Researcher: The target is a HicA family toxin from a type II toxin-antitoxin system of Anaerolineae, and the binder is a nanobody.

Target sequence: MQRVKPRALVRALEKAGFVQQAQRGSHLRLWREADHCLVIVPLHQGRDIPTGTLRSILRDAHISPDEFAALLQK

Starting nanobody: EVQLVESGGGLVQAGGSLRLSCAASGFISSSSINYWYRQAPGKEREWVAAIYPNGFTLYADSVKGRFTISRDNSKNTVYLQMNSLKPEDTAVYYCNVKERDRDGRYQPYWGQGTQVTVSS

The two are predicted to dock like this:
Amino acid sequence: MQRVKPRALVRALEKAGFVQQAQRGSHLRLWREADHCLVIVPLHQGRDIPTGTLRSILRDAHISPDEFAALLQK
Amino acid sequence: EVQLVESGGGLVQAGGSLRLSCAASGFISSSSINYWYRQAPGKEREWVAAIYPNGFTLYADSVKGRFTISRDNSKNTVYLQMNSLKPEDTAVYYCNVKERDRDGRYQPYWGQGTQVTVSS
């Protein structure tokens, strides 16, 4: 799993059914109705999402690495 | 509780086509996400396709352009149209539904699988 910028992660999550709910400071909350899943994405400008944080978000969202790779493609 | 039953598998020659069905025995909400996975002997289960609530479809690179996932909500059924089949597509195909349970938590629903065998 490689480096991912916050905007790319948010776009991939939206394709996977997440809807942006609220932003508080540098953290964006997204919600998916299918499984009532909440994820929080740090929006630190110019920085990649920490690998551990990305893994936690994808695991909580039940998004496999292969599905995520496909969601990242334009 | 939702139960999923795959059908439509079989033996087909390379270059042929098959259409798999995944029928649900319970209600699947319009917000659910539907997947197809496959597992060849001795390999890990791999993701094949997804269809999301807004109708967006997504495919693994190995099947893109050859497979089409679709959904018929009136029949509570998800399909996988497989064209231009290759021996490499030989596997047990599983459908999977991402749906919340009564507690509002993710509950993976899996079918028992249907065998697809592609001969040269």

Where does the nanobody sit?

Modeller: Against the target's helical stretches around Lys15 and Glu67, the strand residue Arg32, and loops carrying Ala34, Asp35 and His62. Numbering runs sequentially along each chain, not by an antibody scheme. All structures and outcomes here are computed, with no experiment to confirm them.

Researcher: Call the best design so far the template. The first round is Ile33Trp in CDR1, where isoleucine rests on target Arg32 and Ala34. Is the variant worse at binding?

Modeller: No, it's predicted to be far better, and becomes the template. Trp33 lies against target Arg32 and Asp35, and binder Asn54 gains a hydrogen bond to the backbone of target Lys15, though CDR3 loses two hydrogen bonds. The broad ring probably covers this surface more fully and settles neighbouring CDR2.

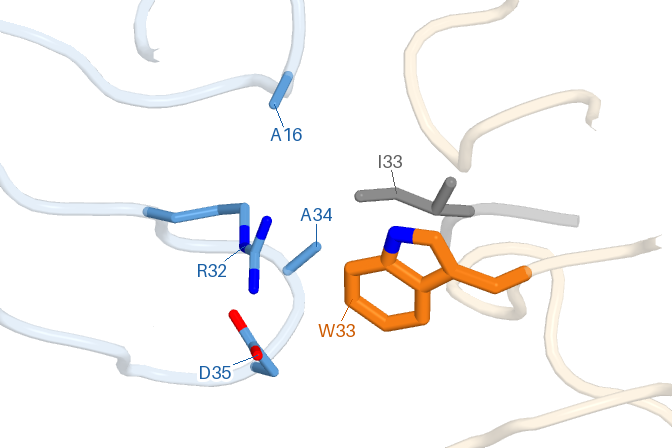
Ile33Trp beside target Arg32, Ala34 and Asp35, with the old side chain gray, the new one orange and target residues blue. The close-ups each come from a single predicted structure, whose polar contacts are dashed; a bond that most other predictions lack is treated as absent in the text.

Researcher: In CDR2, Phe56 touches target Lys15 and Leu71, and Leu58 touches target Glu67, Ala70 and Leu71. After Phe56Trp with Leu58Ile, how well does it bind?

Modeller: Probably far less well. No reliable pose emerges. A larger ring or a shifted branch may fit the helices poorly, but I can't separate the two.

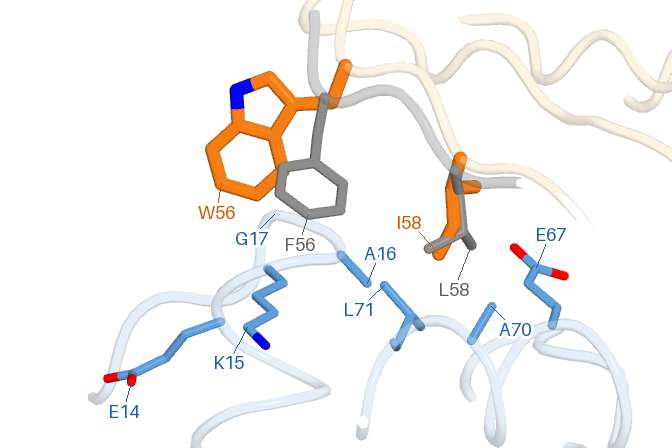
Phe56Trp and Leu58Ile near target Lys15, Glu67, Ala70 and Leu71.

Researcher: Binder Pro53 sits against target Ala34. If Pro53Leu went in with Phe56Leu, at the Lys15 and Leu71 contact, would the complex be more or less stable?

Modeller: Much less stable, in the prediction. Leu53 only grazes Ala34, and Leu56 keeps Lys15 but loses Leu71. Proline's rigidity, phenylalanine's reach, or both may matter.

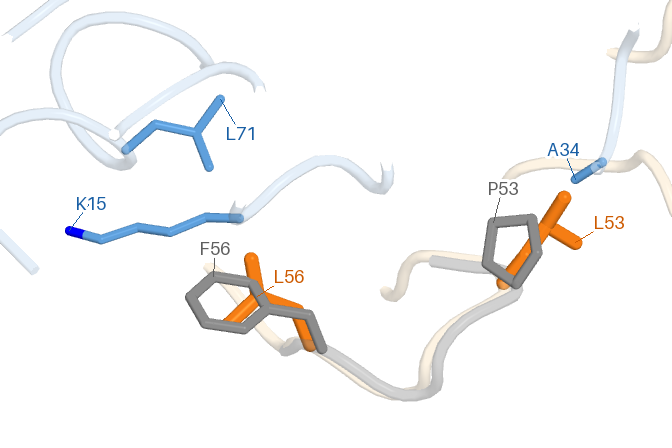
Pro53Leu and Phe56Leu with target Lys15, Ala34 and Leu71.

Researcher: Tyr35 in CDR1 hydrogen-bonds to target Glu67, which binder Leu58 also touches. With Tyr35Asn and Leu58Phe, would binding get stronger?

Modeller: No, it's expected to weaken greatly, and the placement becomes uncertain. Asparagine may be too short to reach Glu67, or phenylalanine too bulky beside it.

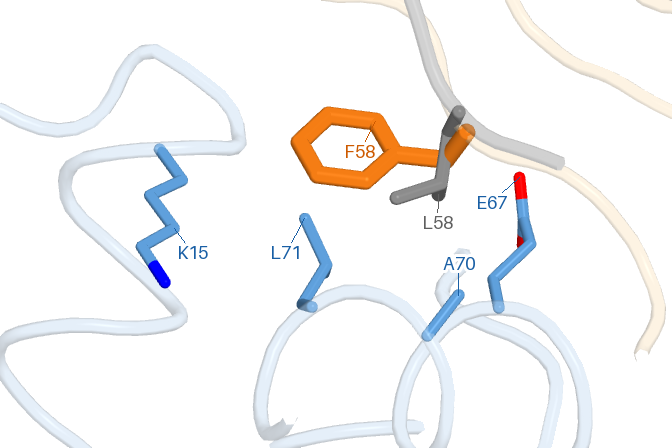
Leu58Phe near target Glu67, Ala70 and Leu71.

Researcher: Ser31 in CDR1 just brushes target Ala34, and Pro108 in CDR3 has no steady contact. Is the Ser31Asn, Pro108Glu variant a stronger or weaker binder?

Modeller: Predicted stronger, so both mutations join the template. Asn31 nestles against Ala34, binder Asp61 gains a hydrogen bond to target Gln73, and Glu108 makes no lasting contact. Asparagine's extra reach may help, but neither mutation is tested alone.

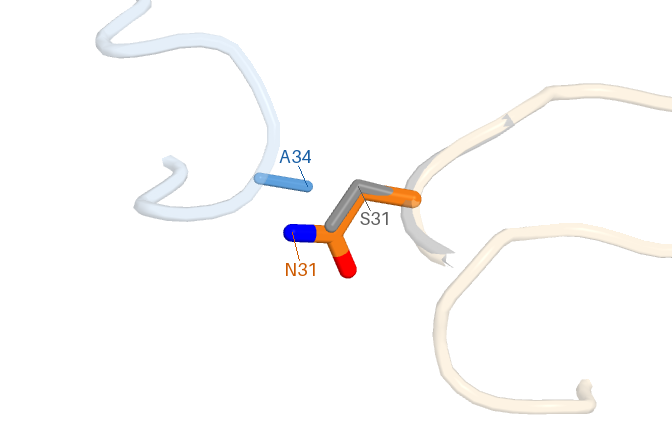
Ser31Asn next to target Ala34.

Researcher: Trp33Ile reverts the binder residue covering target Arg32 and Asp35. Is that worse than the template?

Modeller: Yes, predicted far worse. Ile33 keeps only Arg32. Binder Asn54 and Tyr106 lose hydrogen bonds, and Phe56 leaves target Leu71, suggesting that tryptophan supports contacts well beyond its own.

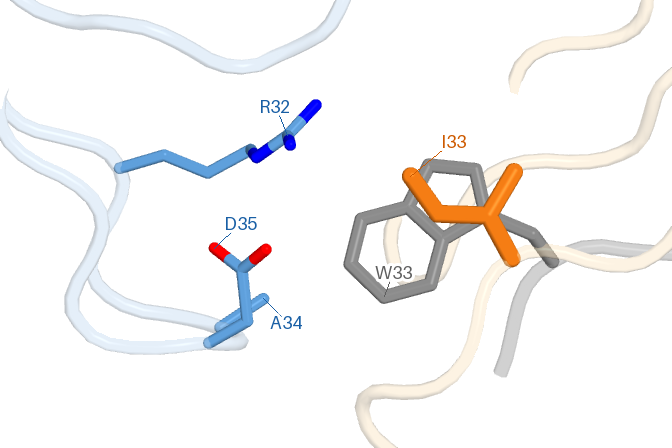
Trp33Ile with target Arg32, Ala34 and Asp35.

Researcher: Now Trp33Ile, at that same contact, comes with Asn31Ser, where asparagine touches target Ala34. How well does this bind?

Modeller: Probably much less well than the template. Ser31 still meets Ala34, but Ile33 loses Asp35, and the same CDR2 contacts disappear. Losing tryptophan could account for the drop by itself.

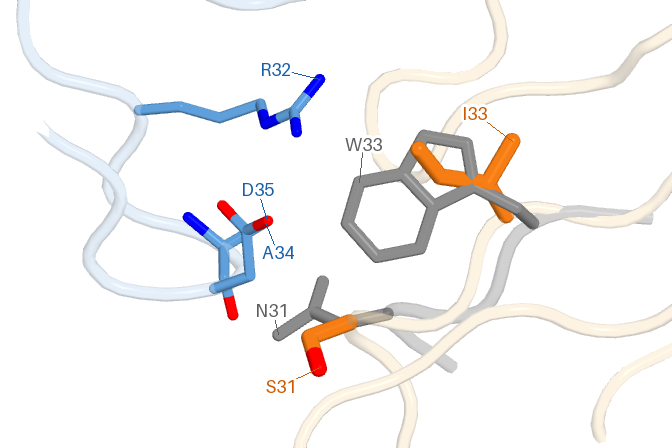
Asn31Ser and Trp33Ile near target Arg32, Ala34 and Asp35.

Researcher: With Leu58Phe alone, replacing the leucine on target Glu67, Ala70 and Leu71, is the complex more or less stable?

Modeller: Computed to be far less stable. Phe58 retains only Leu71, and binder Phe56 loses both its contacts. The ring probably crowds a space that suits leucine.

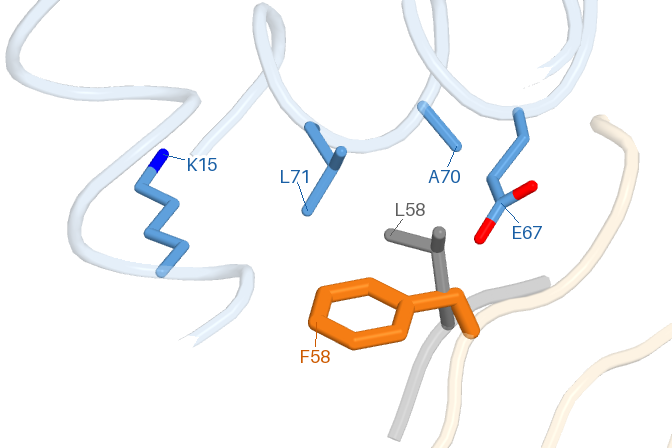
Leu58Phe beside target Lys15, Glu67, Ala70 and Leu71.

Researcher: Tyr106 in CDR3 hydrogen-bonds to target Asp35 and leans on target His62. Would Tyr106Pro strengthen binding?

Modeller: No, predicted binding stays about the same, and the template is unchanged. Pro106 has no steady contact, and binder Asp61 and Arg100 each lose a hydrogen bond. The contacts don't explain this tolerance; perhaps those bonds add little.

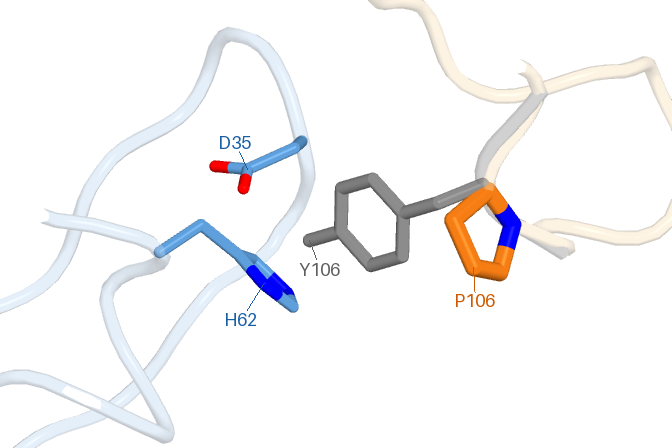
Tyr106Pro with target Asp35 and His62.

Researcher: Tyr52 in CDR2 rests on target Ala16 and hydrogen-bonds to target Glu67. Is Tyr52Trp, paired with Trp33Gln at the Arg32 and Asp35 contact, stronger or weaker?

Modeller: Far weaker by prediction, with no dependable pose. Glutamine lacks the broad ring at 33, and tryptophan lacks the hydroxyl at 52. Either could be responsible.

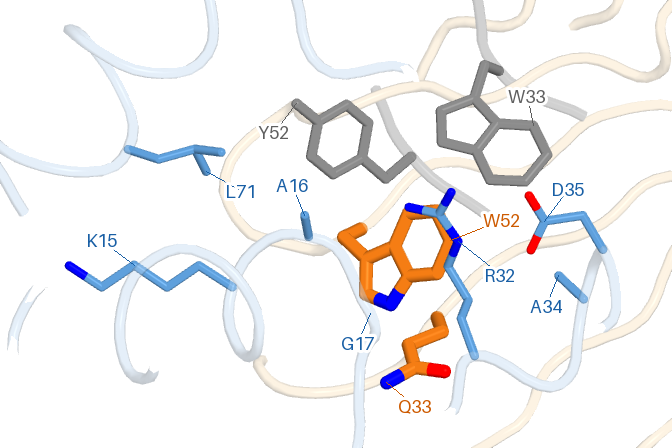
Trp33Gln and Tyr52Trp near target Ala16, Arg32 and Asp35.

Researcher: Tyr52Ser changes only that tyrosine between target Ala16 and Glu67. Is it worse at binding?

Modeller: Yes, predicted much worse, and the nanobody finds no clear placement. Serine has a hydroxyl, but is probably too short to cover Ala16 or reach Glu67.

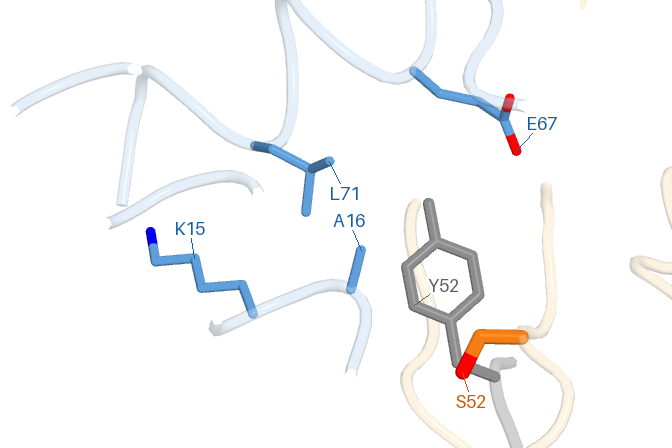
Tyr52Ser with target Ala16 and Glu67.

Researcher: Tyr35Asn with Tyr52Ile replaces both binder tyrosines that hydrogen-bond to target Glu67. How well does it bind?

Modeller: Probably far less well; the pose is unresolved. Isoleucine can't donate a side-chain hydrogen bond and asparagine is short, so the carboxylate may lose both partners.

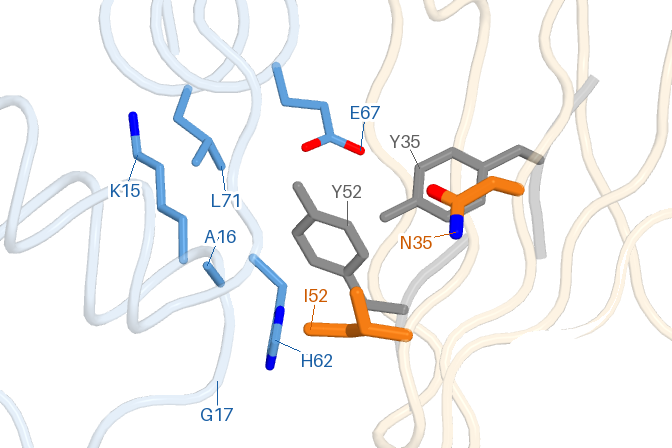
Tyr35Asn and Tyr52Ile near target Ala16, His62 and Glu67.

Researcher: Take Asn31Val, at the contact with target Ala34, and Leu58Phe, on the target's Glu67 helix. More or less stable?

Modeller: Much less stable, as modelled, with no trustworthy pose. Leu58Phe is damaging by itself, so this says little about valine.

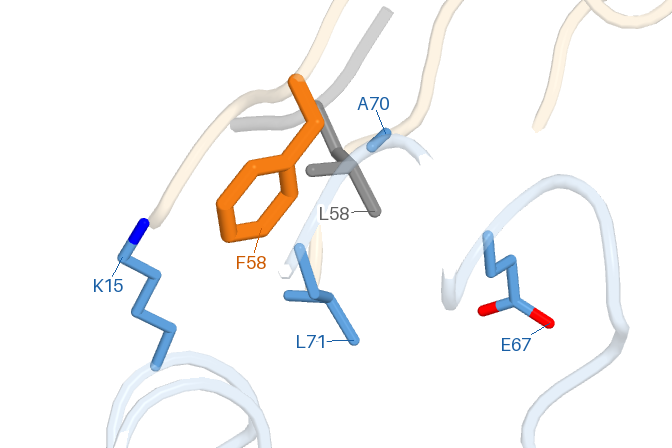
Leu58Phe near target Lys15, Glu67, Ala70 and Leu71.

Researcher: Trp33Tyr puts a different ring over target Arg32 and Asp35. Would binding get stronger?

Modeller: No, it's predicted to weaken, though less severely than with isoleucine. Tyr33 keeps Arg32 and hydrogen-bonds to the backbone of target Ala16, but loses Asp35. Binder Asn54 and Phe56 again lose contacts. A smaller ring seems only a partial substitute.

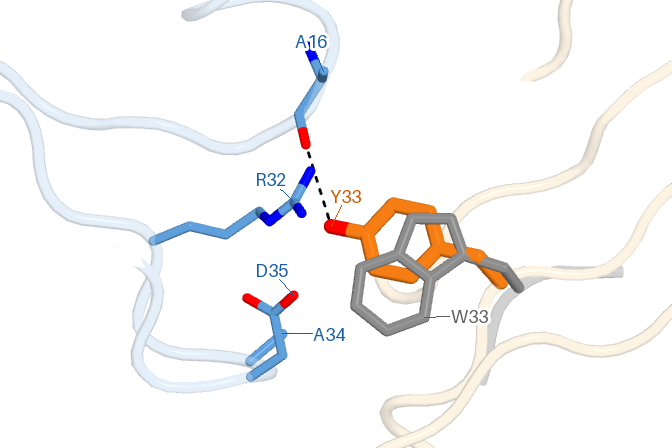
Trp33Tyr beside target Ala16, Arg32 and Asp35.

Researcher: Asn54 in CDR2 hydrogen-bonds to the backbone of target Lys15. Is Asn54Ile stronger or weaker?

Modeller: Predicted far weaker. Ile54 makes no stable contact. Its hydrocarbon side chain can't replace the amide, which probably anchors the loop to the target's helix.

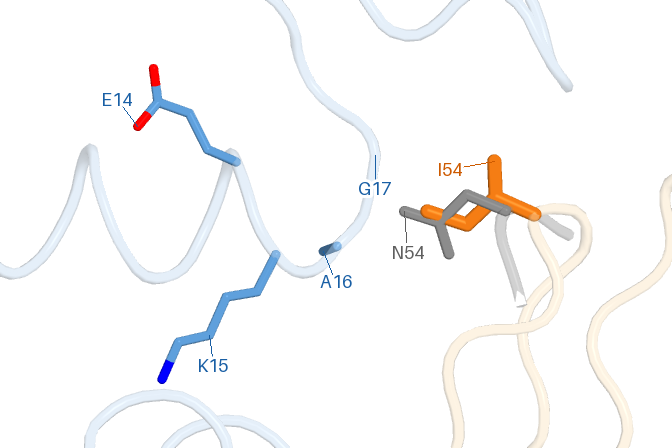
Asn54Ile near target Glu14, Lys15, Ala16 and Gly17.

Researcher: In CDR3, Lys98 has no steady contact, while Arg100 hydrogen-bonds to target Asp35 and His36. Is Lys98Arg with Arg100Val worse than the template?

Modeller: No, it's predicted to be better, and both carry forward. Arg98 hydrogen-bonds to the backbone of target His62, while Val100 rests on Asp35 without the former bonds. Arginine's longer reach may help, and valine may stiffen the loop, but the credit can't be divided.

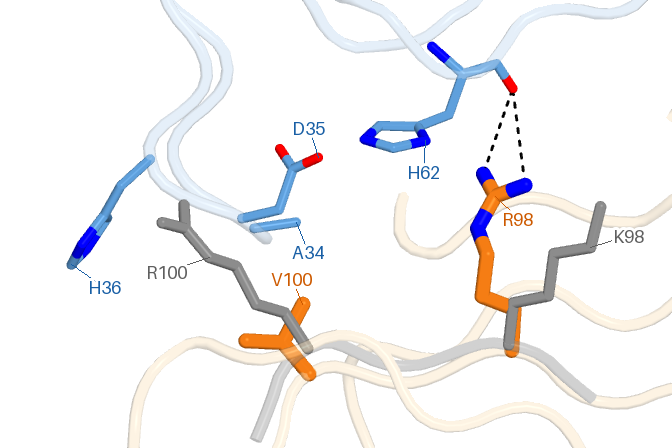
Lys98Arg and Arg100Val with target Asp35, His36 and His62.

Researcher: Binder Trp33 now covers target Arg32, Ala34 and Asp35, and Arg98 bonds to target His62. After Trp33Ile with Arg98Lys, how well does it bind?

Modeller: Probably far less well. Ile33 loses Asp35, Lys98 touches His62 without bonding, and CDR2 contacts fall away, despite new ones from binder Val100. This resembles the earlier losses of tryptophan, so lysine's share is unclear.

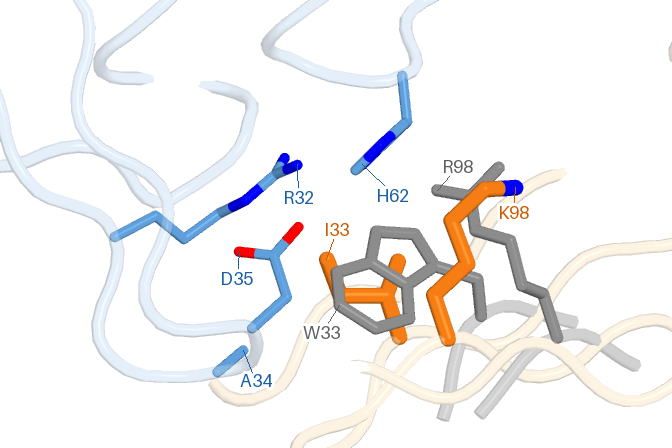
Trp33Ile and Arg98Lys near target Arg32, Asp35 and His62.

Researcher: Tyr52Lys replaces the tyrosine on target Ala16 and Glu67, and Tyr106Gln the one bonding to target Asp35 and His62. More or less stable?

Modeller: Far less stable in the prediction, with no settled pose. Lysine could pair with Glu67, but charge may not replace a well-seated ring. Since 106 tolerates proline in an earlier template, I suspect position 52.

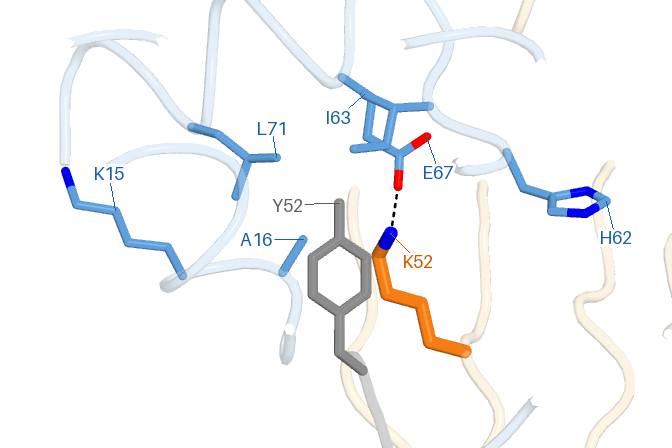
Tyr52Lys near target Lys15, Ala16 and Glu67.

Researcher: Tyr52Phe removes the hydroxyl that meets target Glu67, and Phe56Ile replaces the ring on target Lys15 and Leu71. Would binding get stronger?

Modeller: No, it's expected to weaken sharply, leaving no convincing pose. The lost hydrogen bond, the shorter reach at 56, or both could explain it.

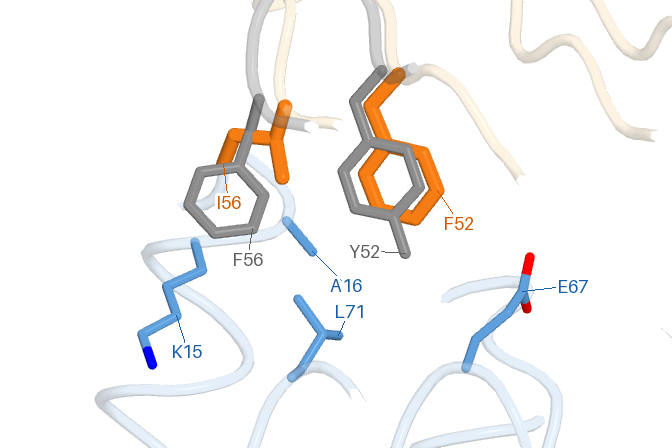
Tyr52Phe and Phe56Ile with target Lys15, Ala16, Glu67 and Leu71.

Researcher: Which design is best overall?

Modeller: The one carrying Ser31Asn, Ile33Trp, Lys98Arg, Arg100Val and Pro108Glu. It's predicted to bind far better than the start, with a confidently modelled interface.

Final sequence: EVQLVESGGGLVQAGGSLRLSCAASGFISSNSWNYWYRQAPGKEREWVAAIYPNGFTLYADSVKGRFTISRDNSKNTVYLQMNSLKPEDTAVYYCNVREVDRDGRYQEYWGQGTQVTVSS

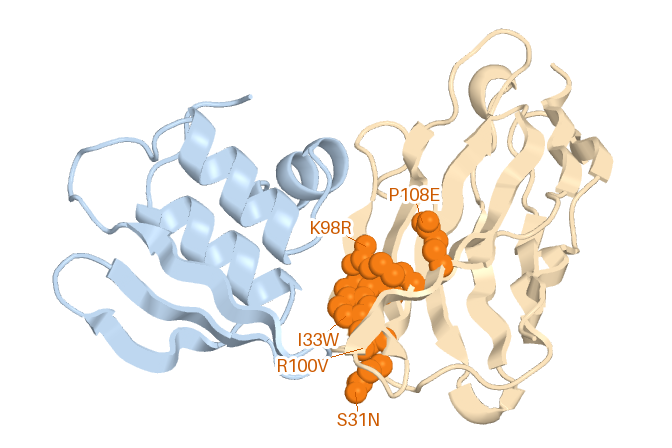
The final complex, target pale blue and binder pale orange, with side chains that differ from the start as orange spheres.

Researcher: What does this target want from a binder?

Modeller: The predictions favor tryptophan at binder position 33, spread over target Arg32, Ala34 and Asp35. They favor tyrosine at 52, bridging target Ala16 and Glu67, asparagine at 54 for the Lys15 backbone, and leucine at 58 against Glu67, Ala70 and Leu71. Single mutations support each of these.

Binder Tyr35, Pro53 and Phe56 look worth keeping, and Asn31 with Glu108 and Arg98 with Val100 are favored, but that evidence comes only from paired mutations. Framework Trp47 also lies on the Glu67 helix, though it is never varied. Position 106 appears more forgiving.

The predictions argue against smaller side chains at 33, losing the tyrosine at 52, a hydrophobic replacement at 54, and a bulky ring at 58.